Tuning a nanobody against an IS30 family transposase

The nanobody covered a largely helical surface of an IS30 family transposase from an unclassified Cryobacterium, along with a neighbouring strand and loop. Hydrophobic side chains lay there among polar and charged ones. All structures and outcomes here came from computer modelling and remain untested predictions.

Target sequence: MKDRPAEADDRQTPGHWAGDMIVGRYSASHIVTLVERHSRLLIAIPLPLGAKSERVIAALIDVFNKLPEPLRRTSTWDRGTEMVRHADFTAATGVPVFFCEAYSPWQRGTNENTNGLLRQYLPKSTDLNLTSATRLEEIVTELNDRPRRALKWQTPHEVYNAAVLASTA

Starting nanobody: QVQLVESGGGLVQAGGSLRLSCAASGFPSSRFNAYWYRQAPGKEREWVAAILSRSGKTEYADSVKGRFTISRDNAKNTVYLQMNSLKPEDTAVYYCYVINPLPYWGQGTQVTVSA

Here is the predicted structure of the unmutated complex.
Amino acid sequence: MKDRPAEADDRQTPGHWAGDMIVGRYSASHIVTLVERHSRLLIAIPLPLGAKSERVIAALIDVFNKLPEPLRRTSTWDRGTEMVRHADFTAATGVPVFFCEAYSPWQRGTNENTNGLLRQYLPKSTDLNLTSATRLEEIVTELNDRPRRALKWQTPHEVYNAAVLASTA
Amino acid sequence: QVQLVESGGGLVQAGGSLRLSCAASGFPSSRFNAYWYRQAPGKEREWVAAILSRSGKTEYADSVKGRFTISRDNAKNTVYLQMNSLKPEDTAVYYCYVINPLPYWGQGTQVTVSA
Repeated sequence: MKDRPAEADDRQTPGHWAGDMIVGRYSASHIVTLVERHSRLLIAIPLPLGAKSERVIAALIDVFNKLPEPLRRTSTWDRGTEMVRHADFTAATGVPVFFCEAYSPWQRGTNENTNGLLRQYLPKSTDLNLTSATRLEEIVTELNDRPRRALKWQTPHEVYNAAVLASTA
Repeated sequence: QVQLVESGGGLVQAGGSLRLSCAASGFPSSRFNAYWYRQAPGKEREWVAAILSRSGKTEYADSVKGRFTISRDNAKNTVYLQMNSLKPEDTAVYYCYVINPLPYWGQGTQVTVSA
């Protein structure tokens, strides 16, 4: 934590992602969530073949290598077990990984707010492997097009667009 | 799954025009912010134009403003980049990009503007 850039904490600089996982019925199905901390933009990565560390890391490498370079600055996680292979991720993407401290109350709210919204569509009793790709895309689109009080009633898509534009200045 | 296929690139003289297409499959293109990027040899990929989901508002990089127009045809599920008054500096591979629920890039289409 002490080595994480100050800009990752202020939510004003694009390119800082918070990662987490939601778990379905009986802890038997999984979706990785990534939230861009400035815009609140949600990326959701289903894991139909399971959440072993090697699969999680491979999925994250694929997604991060597809982000525009100015928009992939850091990745922060509050649980290290999914990211036991974080060195492999950083080697493949150039993106440093940071871990939240359990005692840091300001870190607890960001992913839980977005995961909480996602849970309204995918309750804990859900078998996430039965959620179609089309249904997941509908849910993510709804959340990314939802005006947010924290964004002065802009949507995550709108704020993300402004970040794209600013990255060319 | 979303797939993006660009087309319409080619060789053109300075001052000419080209229209690039980005055909999306899997979802209506109006549900994504859509972006055009370009990459000249030896340079980093740079943003060119955007069209926002829902509102359809458009934005342009200063280097192309007034010459390029991004648009969307919902019936054909296709995003376009109309490029007018082309300059040799516009020579690049042009890429279509979207992000929702995952980031997707097209394969790219080459645009070459001869002096």

Numbering runs sequentially along each chain, without an antibody scheme. Substituted residues belong to the binder, and the partners they touch belong to the target. Each step was made on, and compared with, the baseline, the best design up to that point.

Step 1. Pro103 to Leu replaced a CDR3 residue resting against target Val63, Lys66 and Leu67. Computed binding went down sharply. The model found no reliable binding position, perhaps because proline's compact ring both fitted this patch and held the loop in shape.

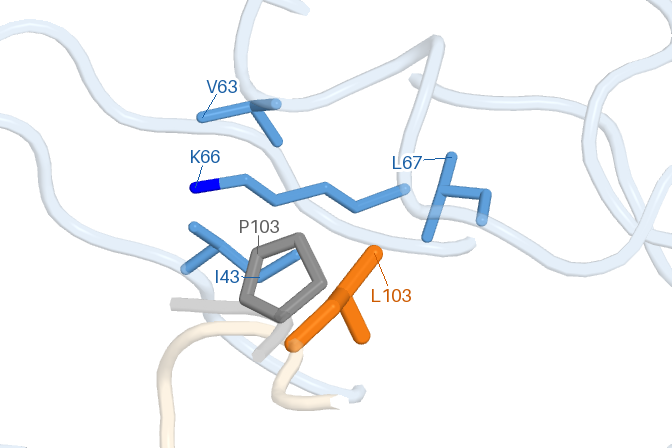
Pro103 to Leu near Val63, Lys66 and Leu67, with the old side chain gray, the new one orange and target residues blue. Here and below, any dashes link polar atoms that lie close in one sampled model; the text counts only contacts that most of the models share.

Step 2. Pro101 to Tyr altered a CDR3 position touching target Glu137 and Val140. Predicted affinity rose greatly, and this became the baseline. Tyrosine kept both contacts, reached Leu136 and formed a backbone-to-backbone hydrogen bond with Ala44 in the target's strand. Proline lacks an amide hydrogen, so removing it probably allowed this pairing, while the larger side chain covered more surface.

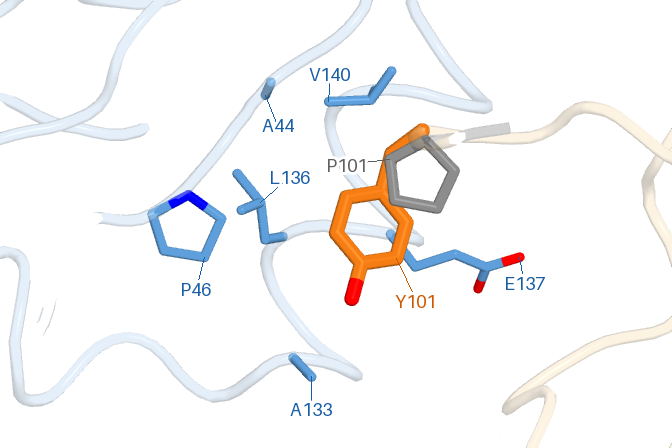
Pro101 to Tyr beside target Ala44, Leu136, Glu137 and Val140.

Step 3. Ala50 to Met enlarged a CDR2 residue that only grazed target Asn161 and Leu165. The variant was a poorer predicted binder and was dropped. Methionine found no lasting partner, and binder Asn33 and Tyr97 lost hydrogen bonds to the target, suggesting that the bulk disturbed nearby residues.

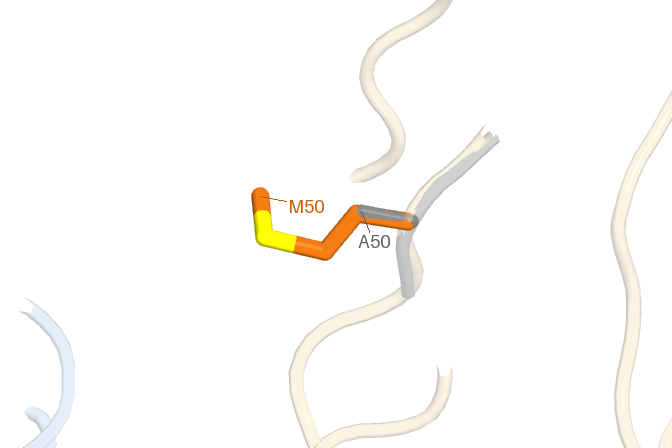
Ala50 to Met, with the old binder laid onto the new pose and no target residue close enough to draw.

Step 4. Glu59 to Val removed a charge from CDR2, where the side chain leaned on target Leu165. Computed binding stayed about level, so Glu59 remained. Valine touched the same leucine, implying that the charge mattered little.

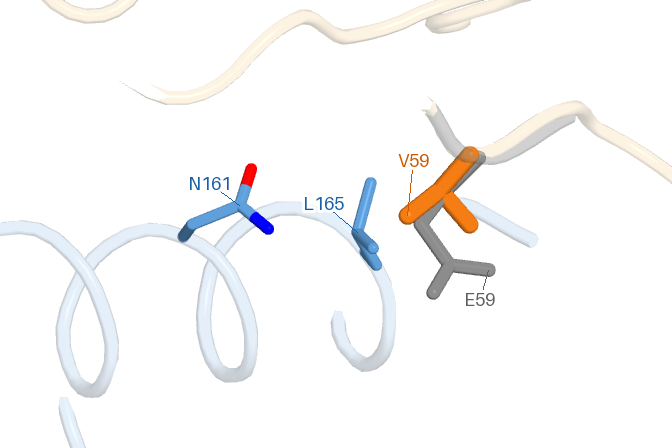
Glu59 to Val near target Asn161 and Leu165.

Step 5. Pro28 to Gly and Asn33 to Asp in CDR1 came with Tyr101 to Arg. Pro28 had touched target Thr134 and Glu137, Asn33 had hydrogen-bonded to the His157 backbone, and Tyr101 had met Ala44, Leu136, Glu137 and Val140. The modelled interaction got stronger, and all three were carried forward. Arginine kept tyrosine's contacts and added a salt bridge to Glu137, whereas Gly28 made little contact and Asp33 lost the hydrogen bond. The salt bridge was a plausible source of the gain, though it was not isolated.

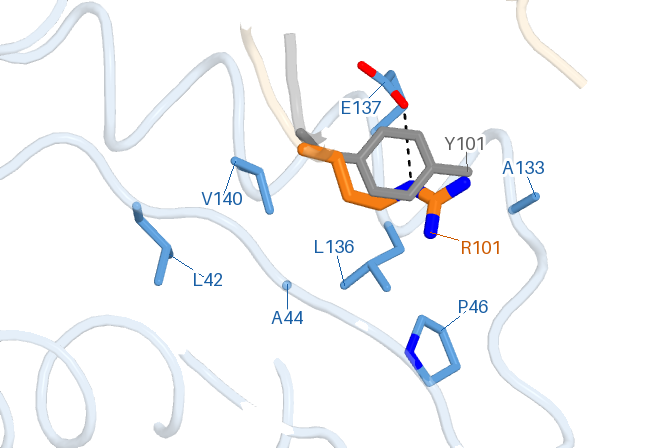
Tyr101 to Arg beside target Ala44, Leu136, Glu137 and Val140.

Step 6. Phe27 to Ala, Asn100 to Tyr and Arg101 to Tyr were combined. Phe27 in CDR1 had touched target Glu137, Arg101 had paired with its charge, and Asn100 in CDR3 had hydrogen-bonded to Glu137, Thr141, Asn144 and His157. Predicted affinity fell steeply. Ala27 hardly reached the target, the salt bridge vanished, and Tyr100 merely rested against Glu137. Since Tyr101 had served well earlier, losing asparagine's polar network was a likely contributor.

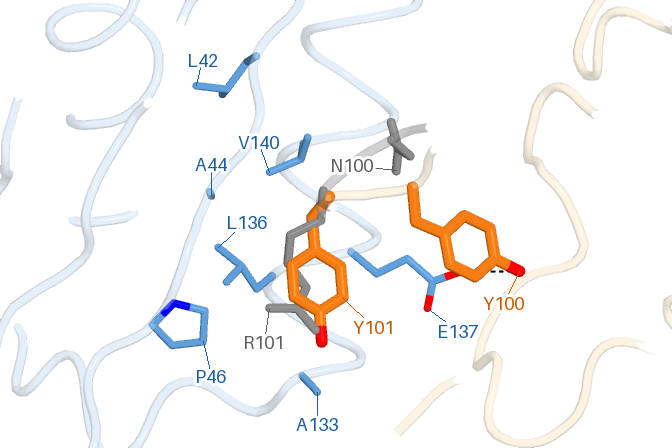
Arg101 to Tyr and Asn100 to Tyr, with target Ala44, Leu136, Glu137 and Val140.

Step 7. Tyr97 to Asn shortened a CDR3 residue that lay against target Pro68 and hydrogen-bonded to Tyr160. This was expected to hurt badly. No dependable complex emerged, and asparagine was probably too short to span both partners.

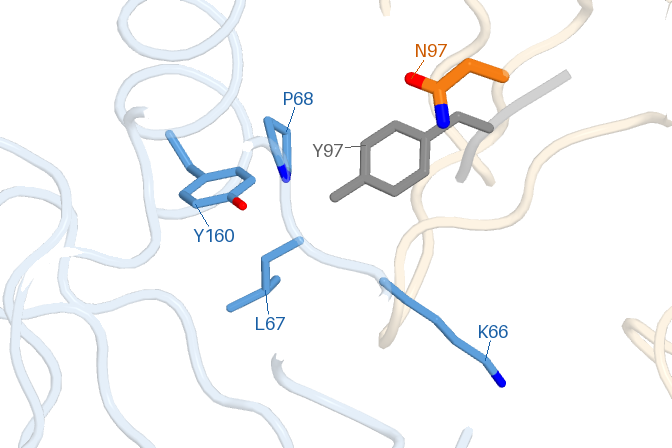
Tyr97 to Asn near target Pro68 and Tyr160.

Step 8. Tyr35 to Ser removed a CDR1 ring that covered target Asn161 and Val164 and hydrogen-bonded to the former. The modelled interaction got much weaker. Serine scarcely reached Asn161, and binder Trp47 and Trp105 also lost contacts. A hydroxyl apparently could not do the job without the ring that positioned it.

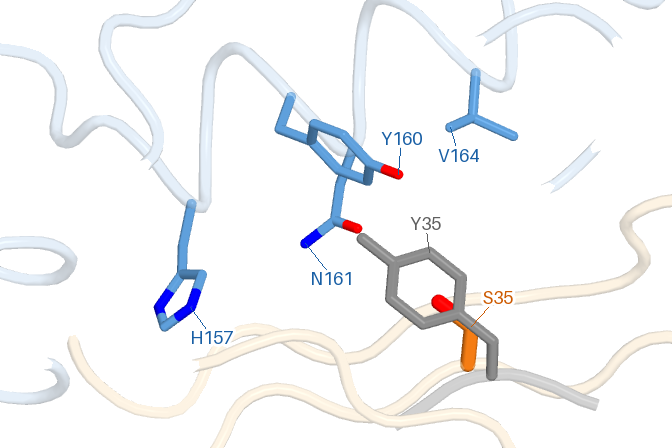
Tyr35 to Ser near target Asn161 and Val164.

Step 9. Leu52 to Ser in CDR2 accompanied Tyr104 to Ala in CDR3. The leucine had touched target Asn161, and the tyrosine had hydrogen-bonded to Glu137. Computed binding dropped far below the baseline. The model could not place the binder with confidence, and either shortening may have removed needed support.

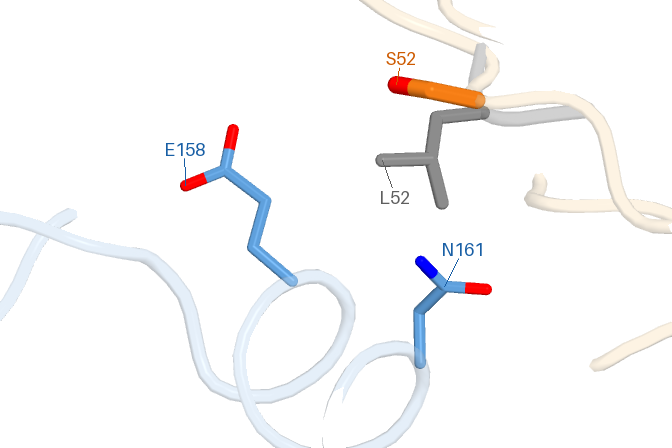
Leu52 to Ser near target Glu158 and Asn161, with the variant laid onto the earlier pose.

Step 10. Gly28 to Leu, Glu59 to Val and Tyr97 to Pro changed a residue brushing target Thr134 and Glu138, one touching Leu165, and one linking Pro68 and Tyr160. The result was a far poorer predicted binder. Its placement was uncertain. Val59 alone had been neutral, whereas replacing Tyr97 alone had been costly, making Pro97 the main suspect.

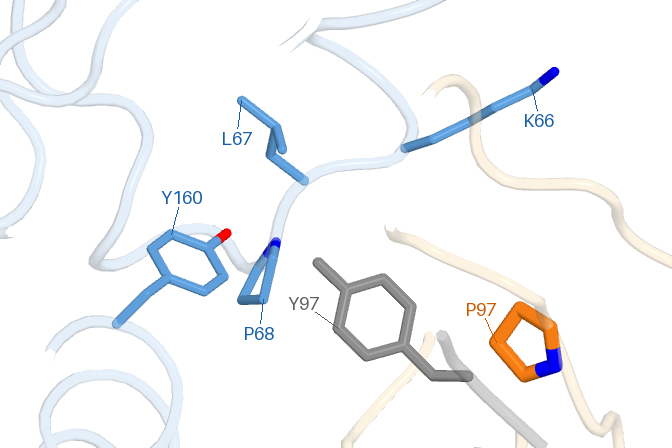
Tyr97 to Pro near target Pro68 and Tyr160.

Step 11. Phe27 to His and Pro103 to His replaced residues touching target Glu137 and the Val63, Lys66 and Leu67 patch, respectively. Predicted affinity fell a long way. No convincing arrangement was found, consistent with a need for proline at 103, although His27 may have contributed.

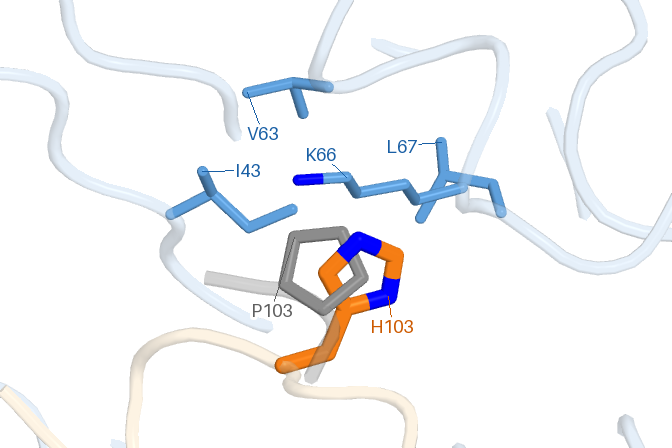
Pro103 to His near target Val63, Lys66 and Leu67, with the variant laid onto the earlier pose.

Step 12. Asn100 to Trp and Pro103 to Asn altered both the polar link to target Glu137, Thr141, Asn144 and His157 and the contact around Leu67. Computed binding went down heavily. The binder had no well-defined position. Tryptophan was unlikely to reproduce asparagine's hydrogen bonds, but the missing proline could also explain the result.

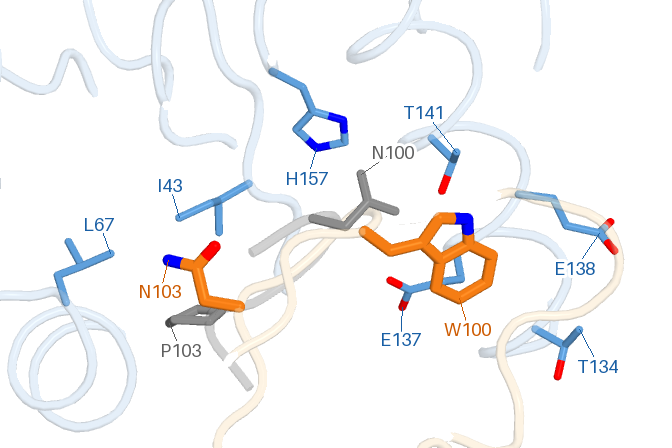
Asn100 to Trp and Pro103 to Asn near target Leu67, Glu137, Thr141 and His157, with the variant laid onto the earlier pose.

Step 13. Phe27 to Arg, Pro103 to Trp and Tyr104 to Asn replaced two aromatic neighbours of target Glu137 and the proline beside Val63, Lys66 and Leu67. Together they were expected to hurt severely. With no trustworthy complex to inspect, the cause was unclear, though Pro103 had again been removed.

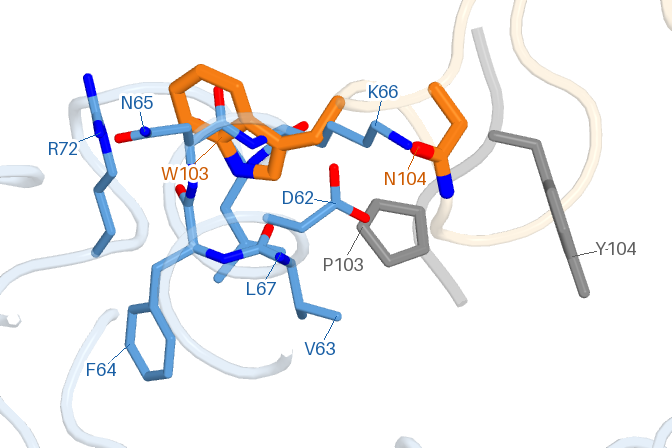
Pro103 to Trp and Tyr104 to Asn near target Val63, Lys66 and Leu67, with the variant laid onto the earlier pose.

Step 14. Arg101 to Pro restored the starting residue where arginine had bonded to target Ala44 and Glu137. The modelled interaction became far weaker. No reliable pose remained. Proline could presumably supply neither the backbone pairing nor the salt bridge, and this baseline also lacked the starting design's Pro28 and Asn33.

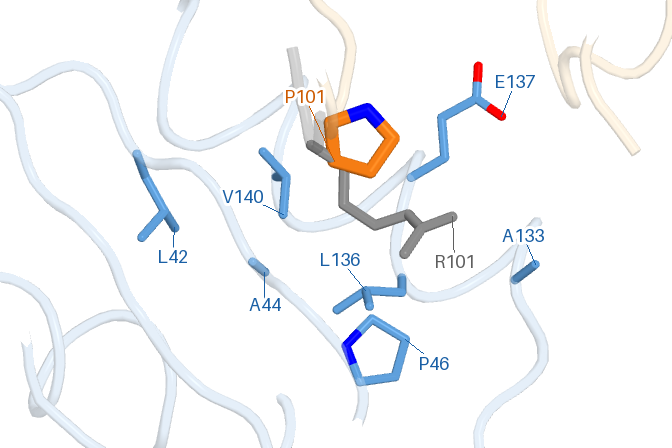
Arg101 to Pro beside target Ala44, Glu137 and Val140.

Step 15. Ile99 to Trp enlarged a CDR3 residue nestled against target Leu41 and Tyr160, whose backbone hydrogen-bonded to His157. Predicted affinity fell sharply. Tryptophan touched Leu41 and His157 but lost Tyr160, and the whole binder shifted, suggesting that the ring was too large for the space.

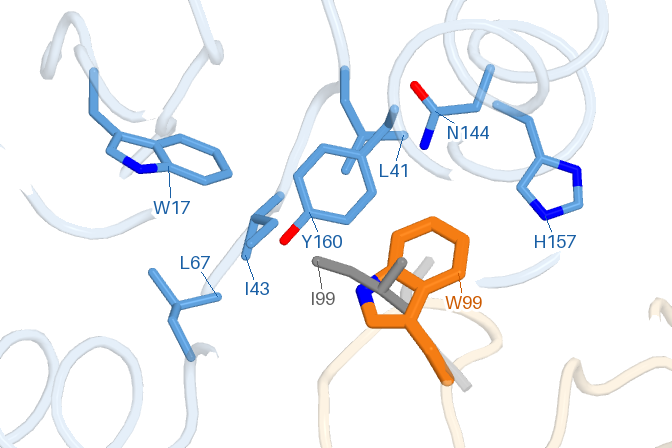
Ile99 to Trp among target Leu41, Ile43, His157 and Tyr160.

Step 16. Arg101 to Ser trimmed the side chain that reached target Leu136 and Val140 and paired with Glu137. Computed binding went down, though less than with proline. Serine kept the Ala44 backbone bond and the Val140 contact but lost Leu136 and the salt bridge. Backbone and side chain thus both seemed to contribute.

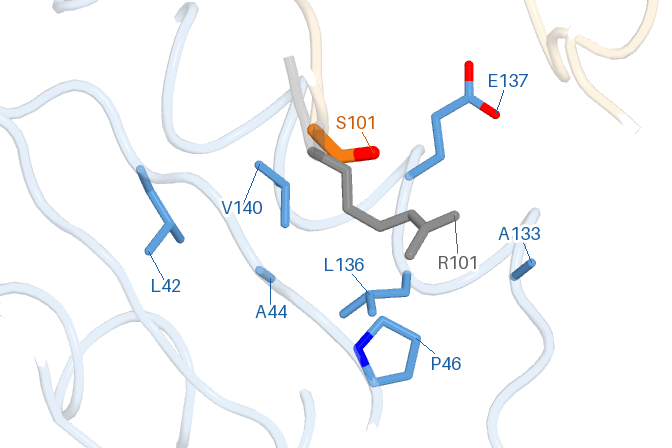
Arg101 to Ser beside target Ala44, Leu136, Glu137 and Val140.

Step 17. Gly28 to Thr and Asp33 to Asn changed CDR1 residues that had skimmed target Thr134 and Glu138 and rested against His157, respectively. Predicted affinity rose, and both were kept. Thr28 settled against Thr134, Asn33 regained its hydrogen bond to the His157 backbone, and binder Arg31 recovered a salt bridge with Asp145. Unlike aspartate, asparagine can donate a side-chain hydrogen bond, which may have helped, but the two effects were not separated.

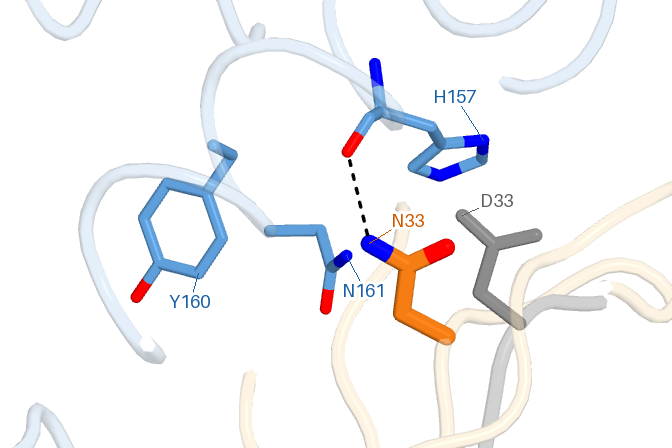
Asp33 to Asn near target His157, Tyr160 and Asn161.

That design was the best overall and a far better predicted binder than the start, with a confidently modelled interface. It differed from the start only by Pro28 to Thr and Pro101 to Arg.

Final nanobody: QVQLVESGGGLVQAGGSLRLSCAASGFTSSRFNAYWYRQAPGKEREWVAAILSRSGKTEYADSVKGRFTISRDNAKNTVYLQMNSLKPEDTAVYYCYVINRLPYWGQGTQVTVSA

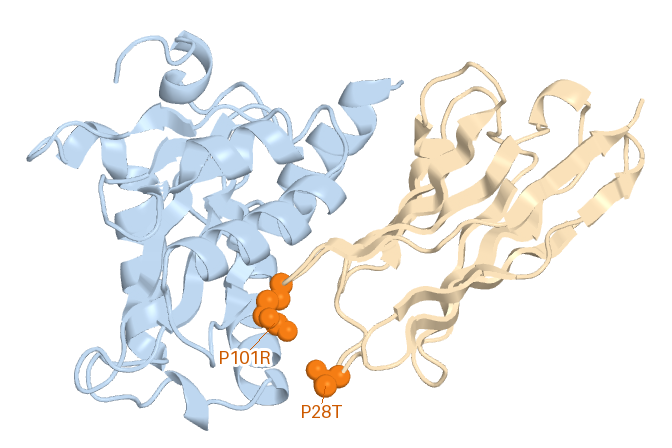
The final complex, with the target pale blue, the binder pale orange and side chains that differ from the start as orange spheres.

For this target, the predictions favored a closely fitted CDR3. Binder position 101 did best with a backbone free to pair with target Ala44 and a long, positive side chain reaching Leu136, Val140 and Glu137. Position 99 suited a medium-sized hydrophobic residue against Leu41 and Tyr160, position 100 a small hydrogen-bonding amide, and position 103 proline. Binder Tyr35 and Tyr97 supplied both rings and hydroxyls, toward target Asn161 and Tyr160 respectively. Thr28 and Asn33 were favored as a pair, while position 59 accepted either glutamate or valine. The predictions argued against proline at 101, extra bulk at 50 or 99, shortening Tyr35 or Tyr97 and replacing Pro103, and, less directly, against aromatic rings at 100.